Side-chain replacements in an antibody against lumazine synthase

Target, 6,7-dimethyl-8-ribityllumazine synthase from Akkermansiaceae: MSSARITIVASRYNEQYTDALIENCIQELDIIMPGTRIEIVRVPGAYEVPVAVKRSIVLADKQPRVVIALGVIIKGSTDHADLIGASVTHSLQQIALDTLVPVIHEVILVNDEKQAFARCIGSALNRGREAARAATAMLELIEQPK

Starting antibody Fv: VH: EVKLEESGGGLVQPGGSMKLSCAASGFSFNPAIMDWVRQSPEKGLEWVAEIMYFGGRLAIHYAESVKGRFTVSRDDSKSSVYLQMNSLRAEDTGIYYCSGEPLYYWGQGTLVTVSA VL: QVVLTQSPGIMSASPGEKVTITCSASSSVDWMYWFQQKPGTSPKLWIYSTSDLVSGVPARFRGSGSGTSYSLTISRMEAEDAATYYCQQDDIDSLTFGGGTKLEIK

The two are predicted to dock like this:
Amino acid sequence: MSSARITIVASRYNEQYTDALIENCIQELDIIMPGTRIEIVRVPGAYEVPVAVKRSIVLADKQPRVVIALGVIIKGSTDHADLIGASVTHSLQQIALDTLVPVIHEVILVNDEKQAFARCIGSALNRGREAARAATAMLELIEQPK
Amino acid sequence: EVKLEESGGGLVQPGGSMKLSCAASGFSFNPAIMDWVRQSPEKGLEWVAEIMYFGGRLAIHYAESVKGRFTVSRDDSKSSVYLQMNSLRAEDTGIYYCSGEPLYYWGQGTLVTVSA
Amino acid sequence: QVVLTQSPGIMSASPGEKVTITCSASSSVDWMYWFQQKPGTSPKLWIYSTSDLVSGVPARFRGSGSGTSYSLTISRMEAEDAATYYCQQDDIDSLTFGGGTKLEIK
């Protein structure tokens, strides 16, 4: 059995929007790379995404070629959301650098449900579809080693 | 192709009323978030109102300058959004745009002139 | 409500010149949006989420900033970039726009 080509690690929190991110990402991947094998890993929240990404790369029997990290953080009136967003961003970049597996970062931070709608469900500014396009671009890059 | 088309503008006296319409087409679903934005040479772009319907929830917001005088509504069976404007003032004069998703799709605008 | 102050109000630039337009917010916001408008047309969303270019926007455009200070930069002015640019925010209970910056070609 071949390993997954692309692994999606997605948080559950704000699941109306995170489910939409996943659906849009998969739909776009089906358009631009039909037949790509996709495995999905769900974690409770955005803070848990990096450890699941690292486990999916380091502990897998066959390493994924690209990992897509998805999540939605809706900012309240607190700095806590910004701190989580910064921690996730730094950790995901470090995992990619340590493993040389591309990690597409779409654990998004938005102000409110209006912005979450625009980024996760709307068509024009959809971050799930952007994640799929970025993953494809990186897959093409790494499939040509020298 | 996504299109938004405003209608219903014109000349109205201060204190009068007017109803603007915005017809939406080319969307896979009715836009969840629709806005009214107006523009005048003196004030530039000015947000007026927003109506959101998503997940069974309706949310409506107004700029302070129009609160109590303007009412936004939507009829998804006609893919339309409306702006009822009452107690109109000279400073309400401008081009009124509808916009969706939000503020990504824009209509051509309809001119409202409030003058004696 | 958050007041957005754009600077300059009007400017001219020669082809190839670097252009910077600023937007100052009266209180901290998380995201800035930029619109381009040419005479006789509707505004177009140009930059969203502070730094993300809308599809089709030339790569010479950049958005940047945080807190109360944001900017739109054109690395090399072209004639087609002549337009009025508006910043916009929606972080706090209301949507507000800046007063606009009219960019002219010399």

The target site combines helical residues (including Lys114, Gln115, Phe117, Arg119 and Arg127), strand residues Leu109 and Val110, and loops at Asn111–Asp112 and Gly122–Leu125. HC and LC mark the antibody's heavy and light chains, each numbered sequentially; unmarked residues are the target's. All structures and outcomes here are computed, and none comes from an assay.

1. HC Met52 (CDR-H2) has no steady contact, while LC Trp31 (CDR-L1) packs against and hydrogen-bonds to Asn111. What do HC Met52→Phe and LC Trp31→Glu do? The pair is predicted to be beneficial and becomes the running best. The phenylalanine lies against Glu113, Lys114 and Phe117, and the glutamate hydrogen-bonds to Gln115. Either could account for the gain.

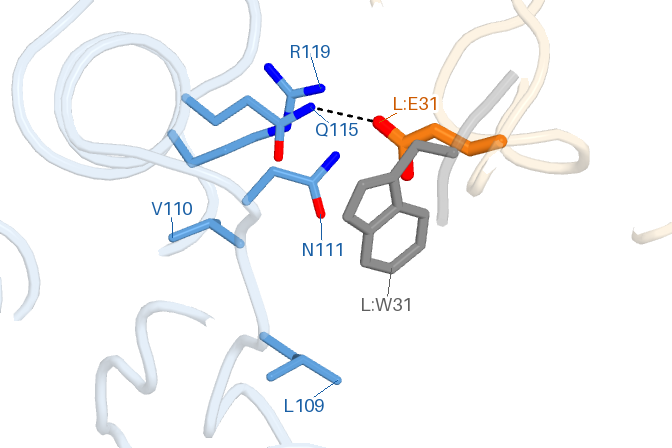
LC Trp31→Glu near Asn111, Gln115 and Arg119, with the old side chain gray, the new orange and target residues blue. Throughout, dashed lines are the polar contacts of just the one model drawn; only those that persist from model to model count as bonds in the text.

2. LC Tyr33 (CDR-L1) hydrogen-bonds to Arg119. How does LC Tyr33→Val fare? It scores far below the running best. Valine makes no steady contact, probably because it is short and has no hydroxyl.

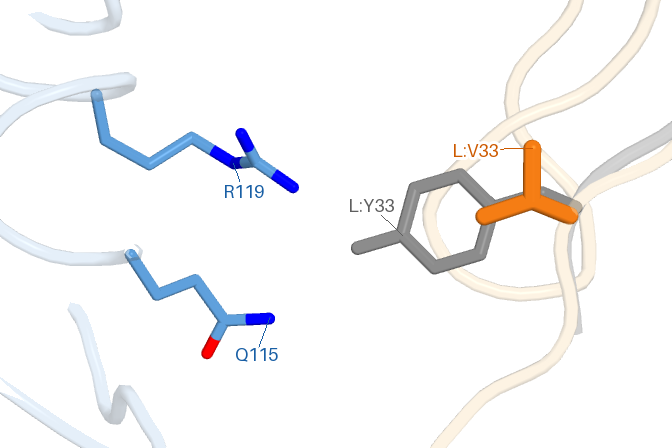
LC Tyr33→Val near Gln115 and Arg119.

3. HC Ala32 touches Phe117, and HC Phe52 touches Glu113, Lys114 and Phe117; LC Asp30 and LC Asp52 form salt bridges with Lys75 and Arg127, respectively. What follows from HC Ala32→Ser, HC Phe52→Thr, LC Asp30→Leu and LC Asp52→Phe? The set is predicted to be neutral and is not kept. Serine still touches Phe117 and threonine loses contact, while leucine packs on Val110 and Asn111, and phenylalanine on Arg127. New packing may offset the losses.

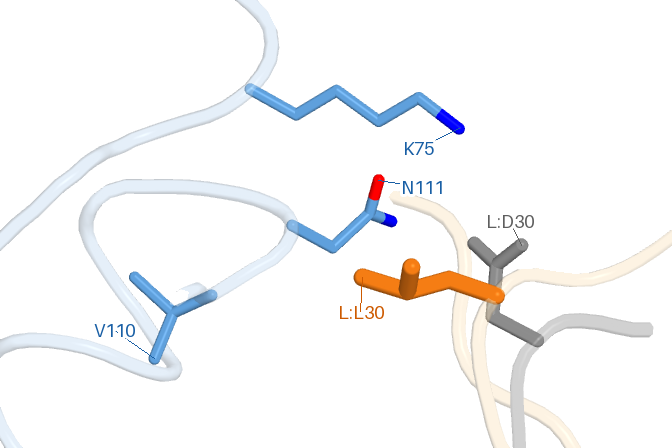
LC Asp30→Leu near Lys75, Val110 and Asn111.

4. What about LC Tyr33→Trp, at the residue bonded to Arg119? It is predicted to be strongly deleterious. No reliable pose emerges, suggesting that an aromatic ring alone cannot stand in for tyrosine.

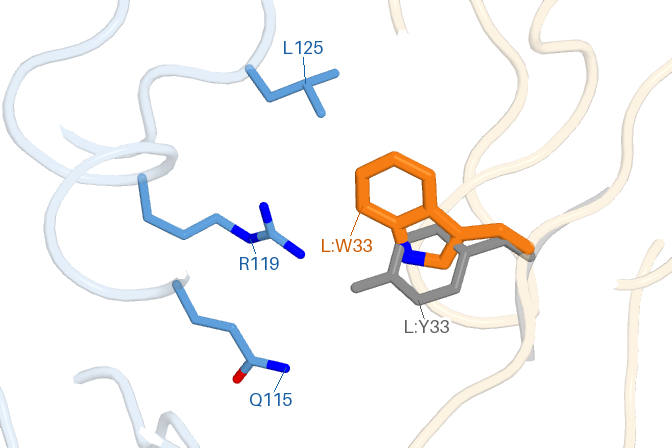
LC Tyr33→Trp near Gln115, Arg119 and Leu125.

5. HC Phe29 has no steady contact, HC Ile33 touches Lys114 and Phe117, HC Phe54 touches Tyr17, Phe117 and Ile121, and LC Ser49 hydrogen-bonds to Arg119. How do HC Phe29→Ile, HC Ile33→Ala, HC Phe54→Trp and LC Ser49→Gly compare? The variant is predicted to bind more weakly. Isoleucine makes no contact, alanine keeps only Lys114, tryptophan sits on Asp112 and Glu113, and glycine loses the hydrogen bond. Poorer coverage of the hydrophobic patch around Phe117 may contribute.

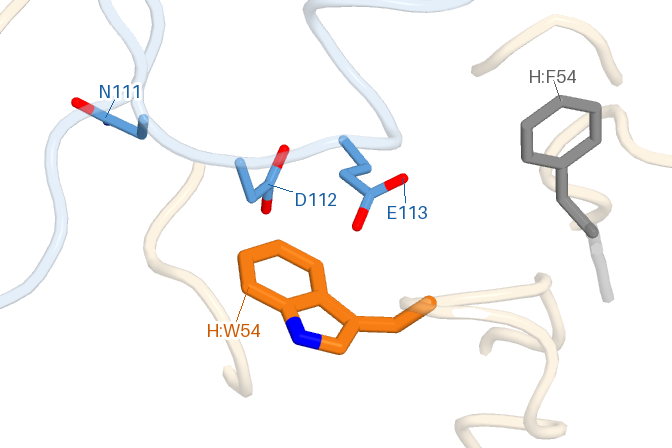
HC Phe54→Trp near Asn111, Asp112 and Glu113, with the old binder overlaid on the new pose.

6. LC Asp30 (CDR-L1) pairs with Lys75. What happens with LC Asp30→Phe? It scores above the running best and takes its place. The ring spreads over Lys75, Leu109, Val110 and Asn111. Burying this partly nonpolar surface seems worth more than the salt bridge.

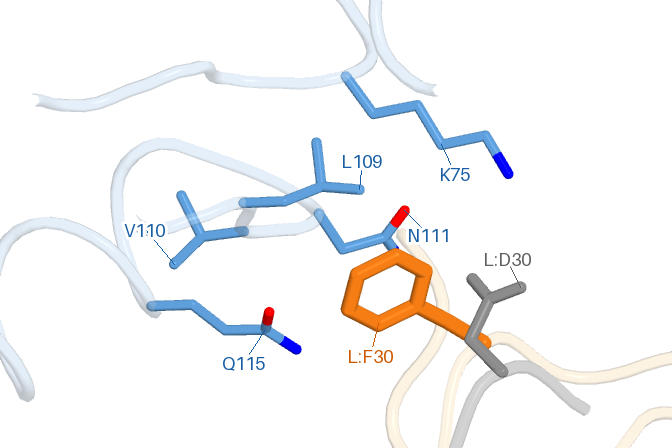
LC Asp30→Phe near Lys75, Leu109, Val110 and Asn111.

7. HC Ile33 rests on Lys114 and Phe117, and LC Asp91 (CDR-L3) grazes Asn111. Do HC Ile33→Val and LC Asp91→Gln matter? They score about level with the running best, which stays. Valine keeps Lys114 but loses Phe117, and glutamine remains peripheral. A slightly smaller branched side chain appears tolerable at HC 33.

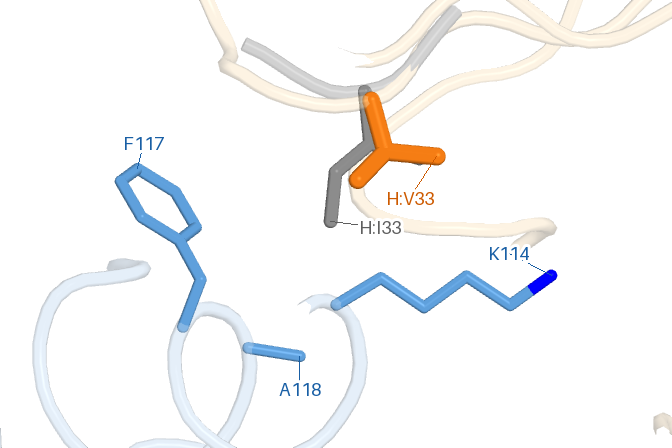
HC Ile33→Val near Lys114, Phe117 and Ala118.

8. HC Arg57 pairs with Glu113, framework residue LC Tyr48 touches Leu125, and LC Ile92 brushes Asn111. What comes of HC Arg57→Lys, LC Tyr48→Trp and LC Ile92→Gly? This design is predicted to bind more tightly and is carried forward. Lysine preserves the salt bridge, glycine stays marginal, and tryptophan covers Arg119, Leu125, Arg127 and Glu130. LC Glu31 also gains a salt bridge to Arg119. The broad indole plausibly suits these long side chains, though its effect is not isolated.

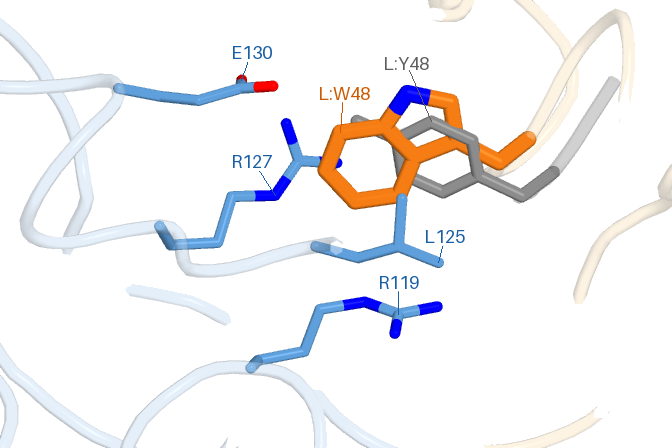
LC Tyr48→Trp near Arg119, Leu125, Arg127 and Glu130.

9. HC Ile33 (CDR-H1) still contacts Lys114 and Phe117. What does HC Ile33→Trp do? It scores far below the running best. Tryptophan retains only Lys114, and HC Glu101 loses a hydrogen bond to Ser123. Since valine also gave up Phe117 in step 7, bulk disturbing the neighbors is the likelier cause.

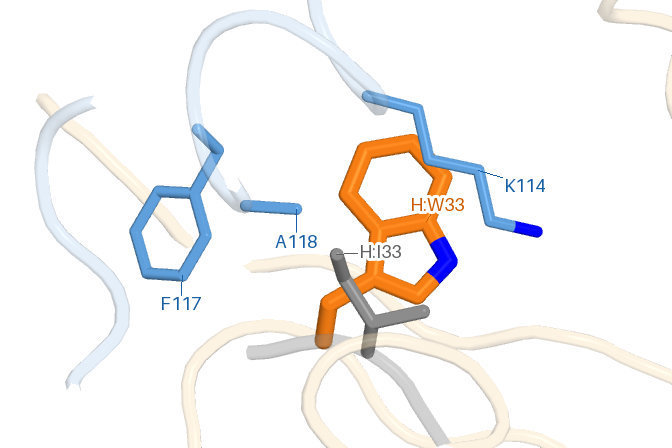
HC Ile33→Trp near Lys114, Phe117 and Ala118.

10. HC Phe52 covers Glu113, Lys114 and Phe117, LC Phe30 the patch around Val110, and LC Trp48 the patch around Leu125. How do HC Phe52→Gln, LC Phe30→Asp and LC Trp48→Tyr fare? Predicted binding is much weaker. Glutamine hardly reaches Lys114, aspartate pairs with Lys75 but packs only on Asn111, and tyrosine keeps just Leu125. The combined loss of packing probably outweighs the restored salt bridge.

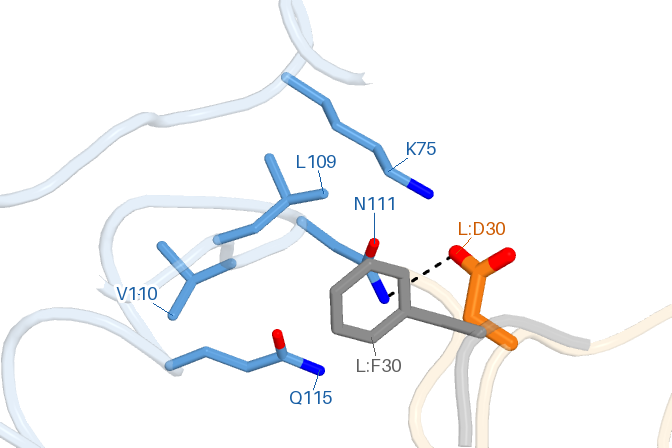
LC Phe30→Asp near Lys75, Leu109, Val110 and Asn111.

11. HC Ile33 and HC Phe54 both meet Phe117, HC Tyr104 rests on Ala124 and Leu125, and LC Phe30 covers the Val110 patch. What results from HC Ile33→Val, HC Phe54→Tyr, HC Tyr104→Asp and LC Phe30→Pro? The set is predicted to be strongly deleterious. The complex cannot be modelled with confidence, so contacts offer no explanation, although removing aromatic rings may contribute.

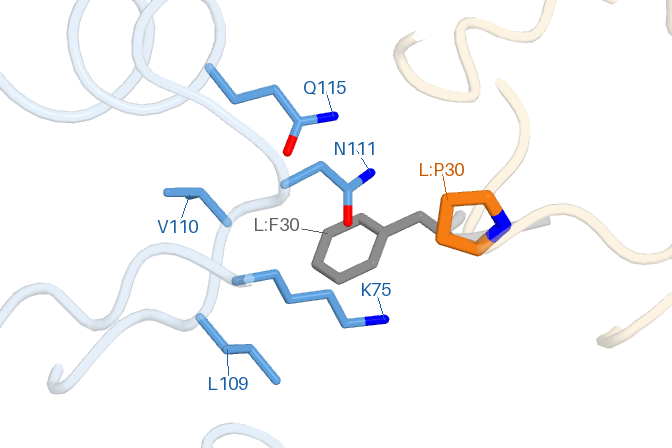
LC Phe30→Pro near Lys75, Leu109, Val110 and Asn111.

12. HC Glu101 (CDR-H3) hydrogen-bonds to Ser123 and to the backbone of Ser123 and Ala124. What is the effect of HC Glu101→Leu? The design scores far below the running best, with no dependable pose. Leucine's side chain cannot accept hydrogen bonds, so an anchor on this loop is probably lost.

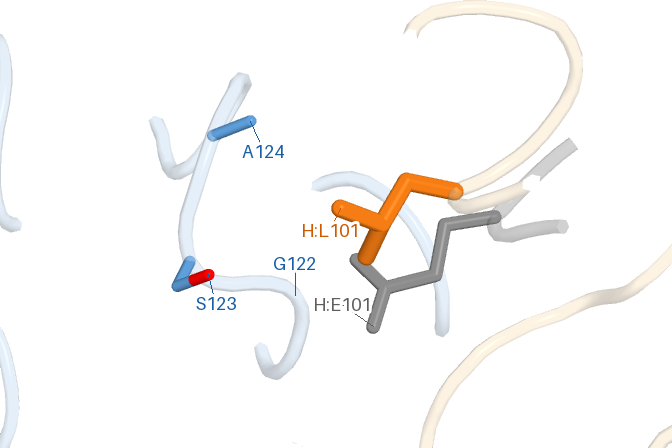
HC Glu101→Leu near Gly122, Ser123 and Ala124.

13. LC Tyr33 now hydrogen-bonds to both Gln115 and Arg119. How does LC Tyr33→Arg compare? It is predicted to bind more weakly. Arginine loses those bonds and only skims Leu125. Together with valine and tryptophan, it suggests that the position needs a hydroxyl held at tyrosine's reach.

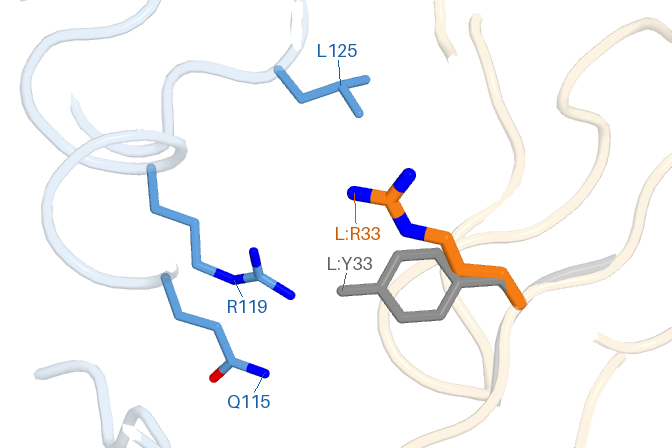
LC Tyr33→Arg near Gln115, Arg119 and Leu125.

14. HC Ile33 meets Lys114 and Phe117, HC Glu101 grips the Ser123 loop, LC Phe30 covers the Val110 patch, and LC Gly92 lies at the margin near Asn111. What about HC Ile33→Glu, HC Glu101→Thr, LC Phe30→Glu and LC Gly92→Gln? The prediction is strongly deleterious, and placement on the target is uncertain. Shortening the loop anchor and putting charge at packing positions could each be responsible.

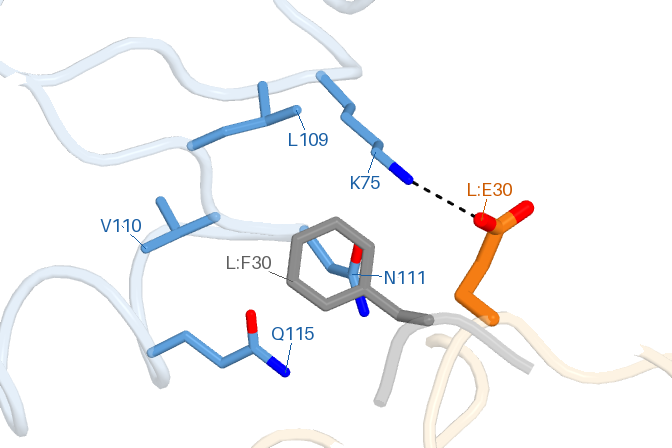
LC Phe30→Glu near Lys75, Leu109, Val110 and Asn111.

15. HC Ser28 and HC Phe29 have no steady contacts, HC Ala32 touches Phe117, and HC Pro102 grazes Ala118. What do HC Ser28→Pro, HC Phe29→Tyr, HC Ala32→Leu and HC Pro102→Glu bring? They are predicted to be beneficial and are kept. Proline just reaches Ser123 and leucine loses contact. Tyrosine packs on Phe117 and Gly122 and hydrogen-bonds to the Ser123 backbone, while glutamate lies against Ala118 and Leu125 and pairs with Arg119. These last two plausibly help, but neither is tested alone.

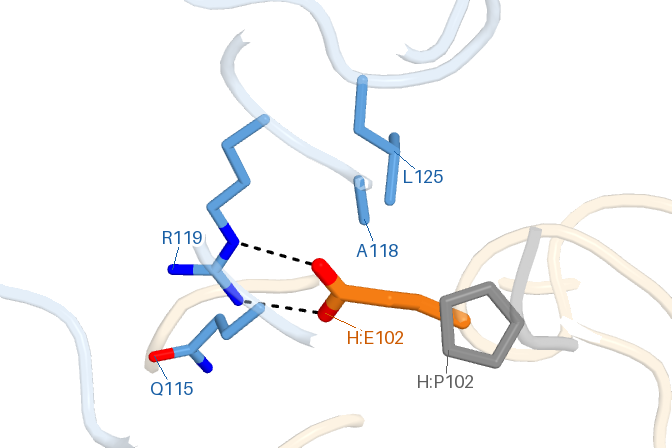
HC Pro102→Glu near Gln115, Ala118, Arg119 and Leu125.

The overall best combines steps 1, 6, 8 and 15. It scores far above the start, with a confidently modelled interface.

Final sequence: VH: EVKLEESGGGLVQPGGSMKLSCAASGFPYNPLIMDWVRQSPEKGLEWVAEIFYFGGKLAIHYAESVKGRFTVSRDDSKSSVYLQMNSLRAEDTGIYYCSGEELYYWGQGTLVTVSA VL: QVVLTQSPGIMSASPGEKVTITCSASSSVFEMYWFQQKPGTSPKLWIWSTSDLVSGVPARFRGSGSGTSYSLTISRMEAEDAATYYCQQDDGDSLTFGGGTKLEIK

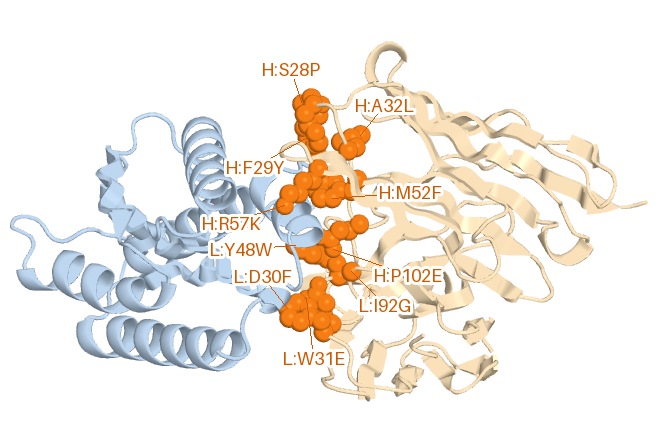
The final complex, with the target pale blue, the binder pale orange and side chains that differ from the start as orange spheres.

The predictions favor broad aromatic packing combined with precise polar anchors. Replacements tested alone support phenylalanine at LC 30 over the Val110 patch, tyrosine at LC 33 for Gln115 and Arg119, glutamate at HC 101 for the Ser123 loop, and a moderate-sized hydrophobic residue at HC 33. Less directly, they favor aromatics at HC 29, 52 and 54 around Phe117 and at HC 104 and LC 48 over Leu125. Acidic residues complement the basic ones: HC 50 and LC 90 face Lys114, and HC 102 and LC 31 face Arg119. Avoid replacing the polar anchors, crowding HC 33, or trading broad packing for a lone salt bridge.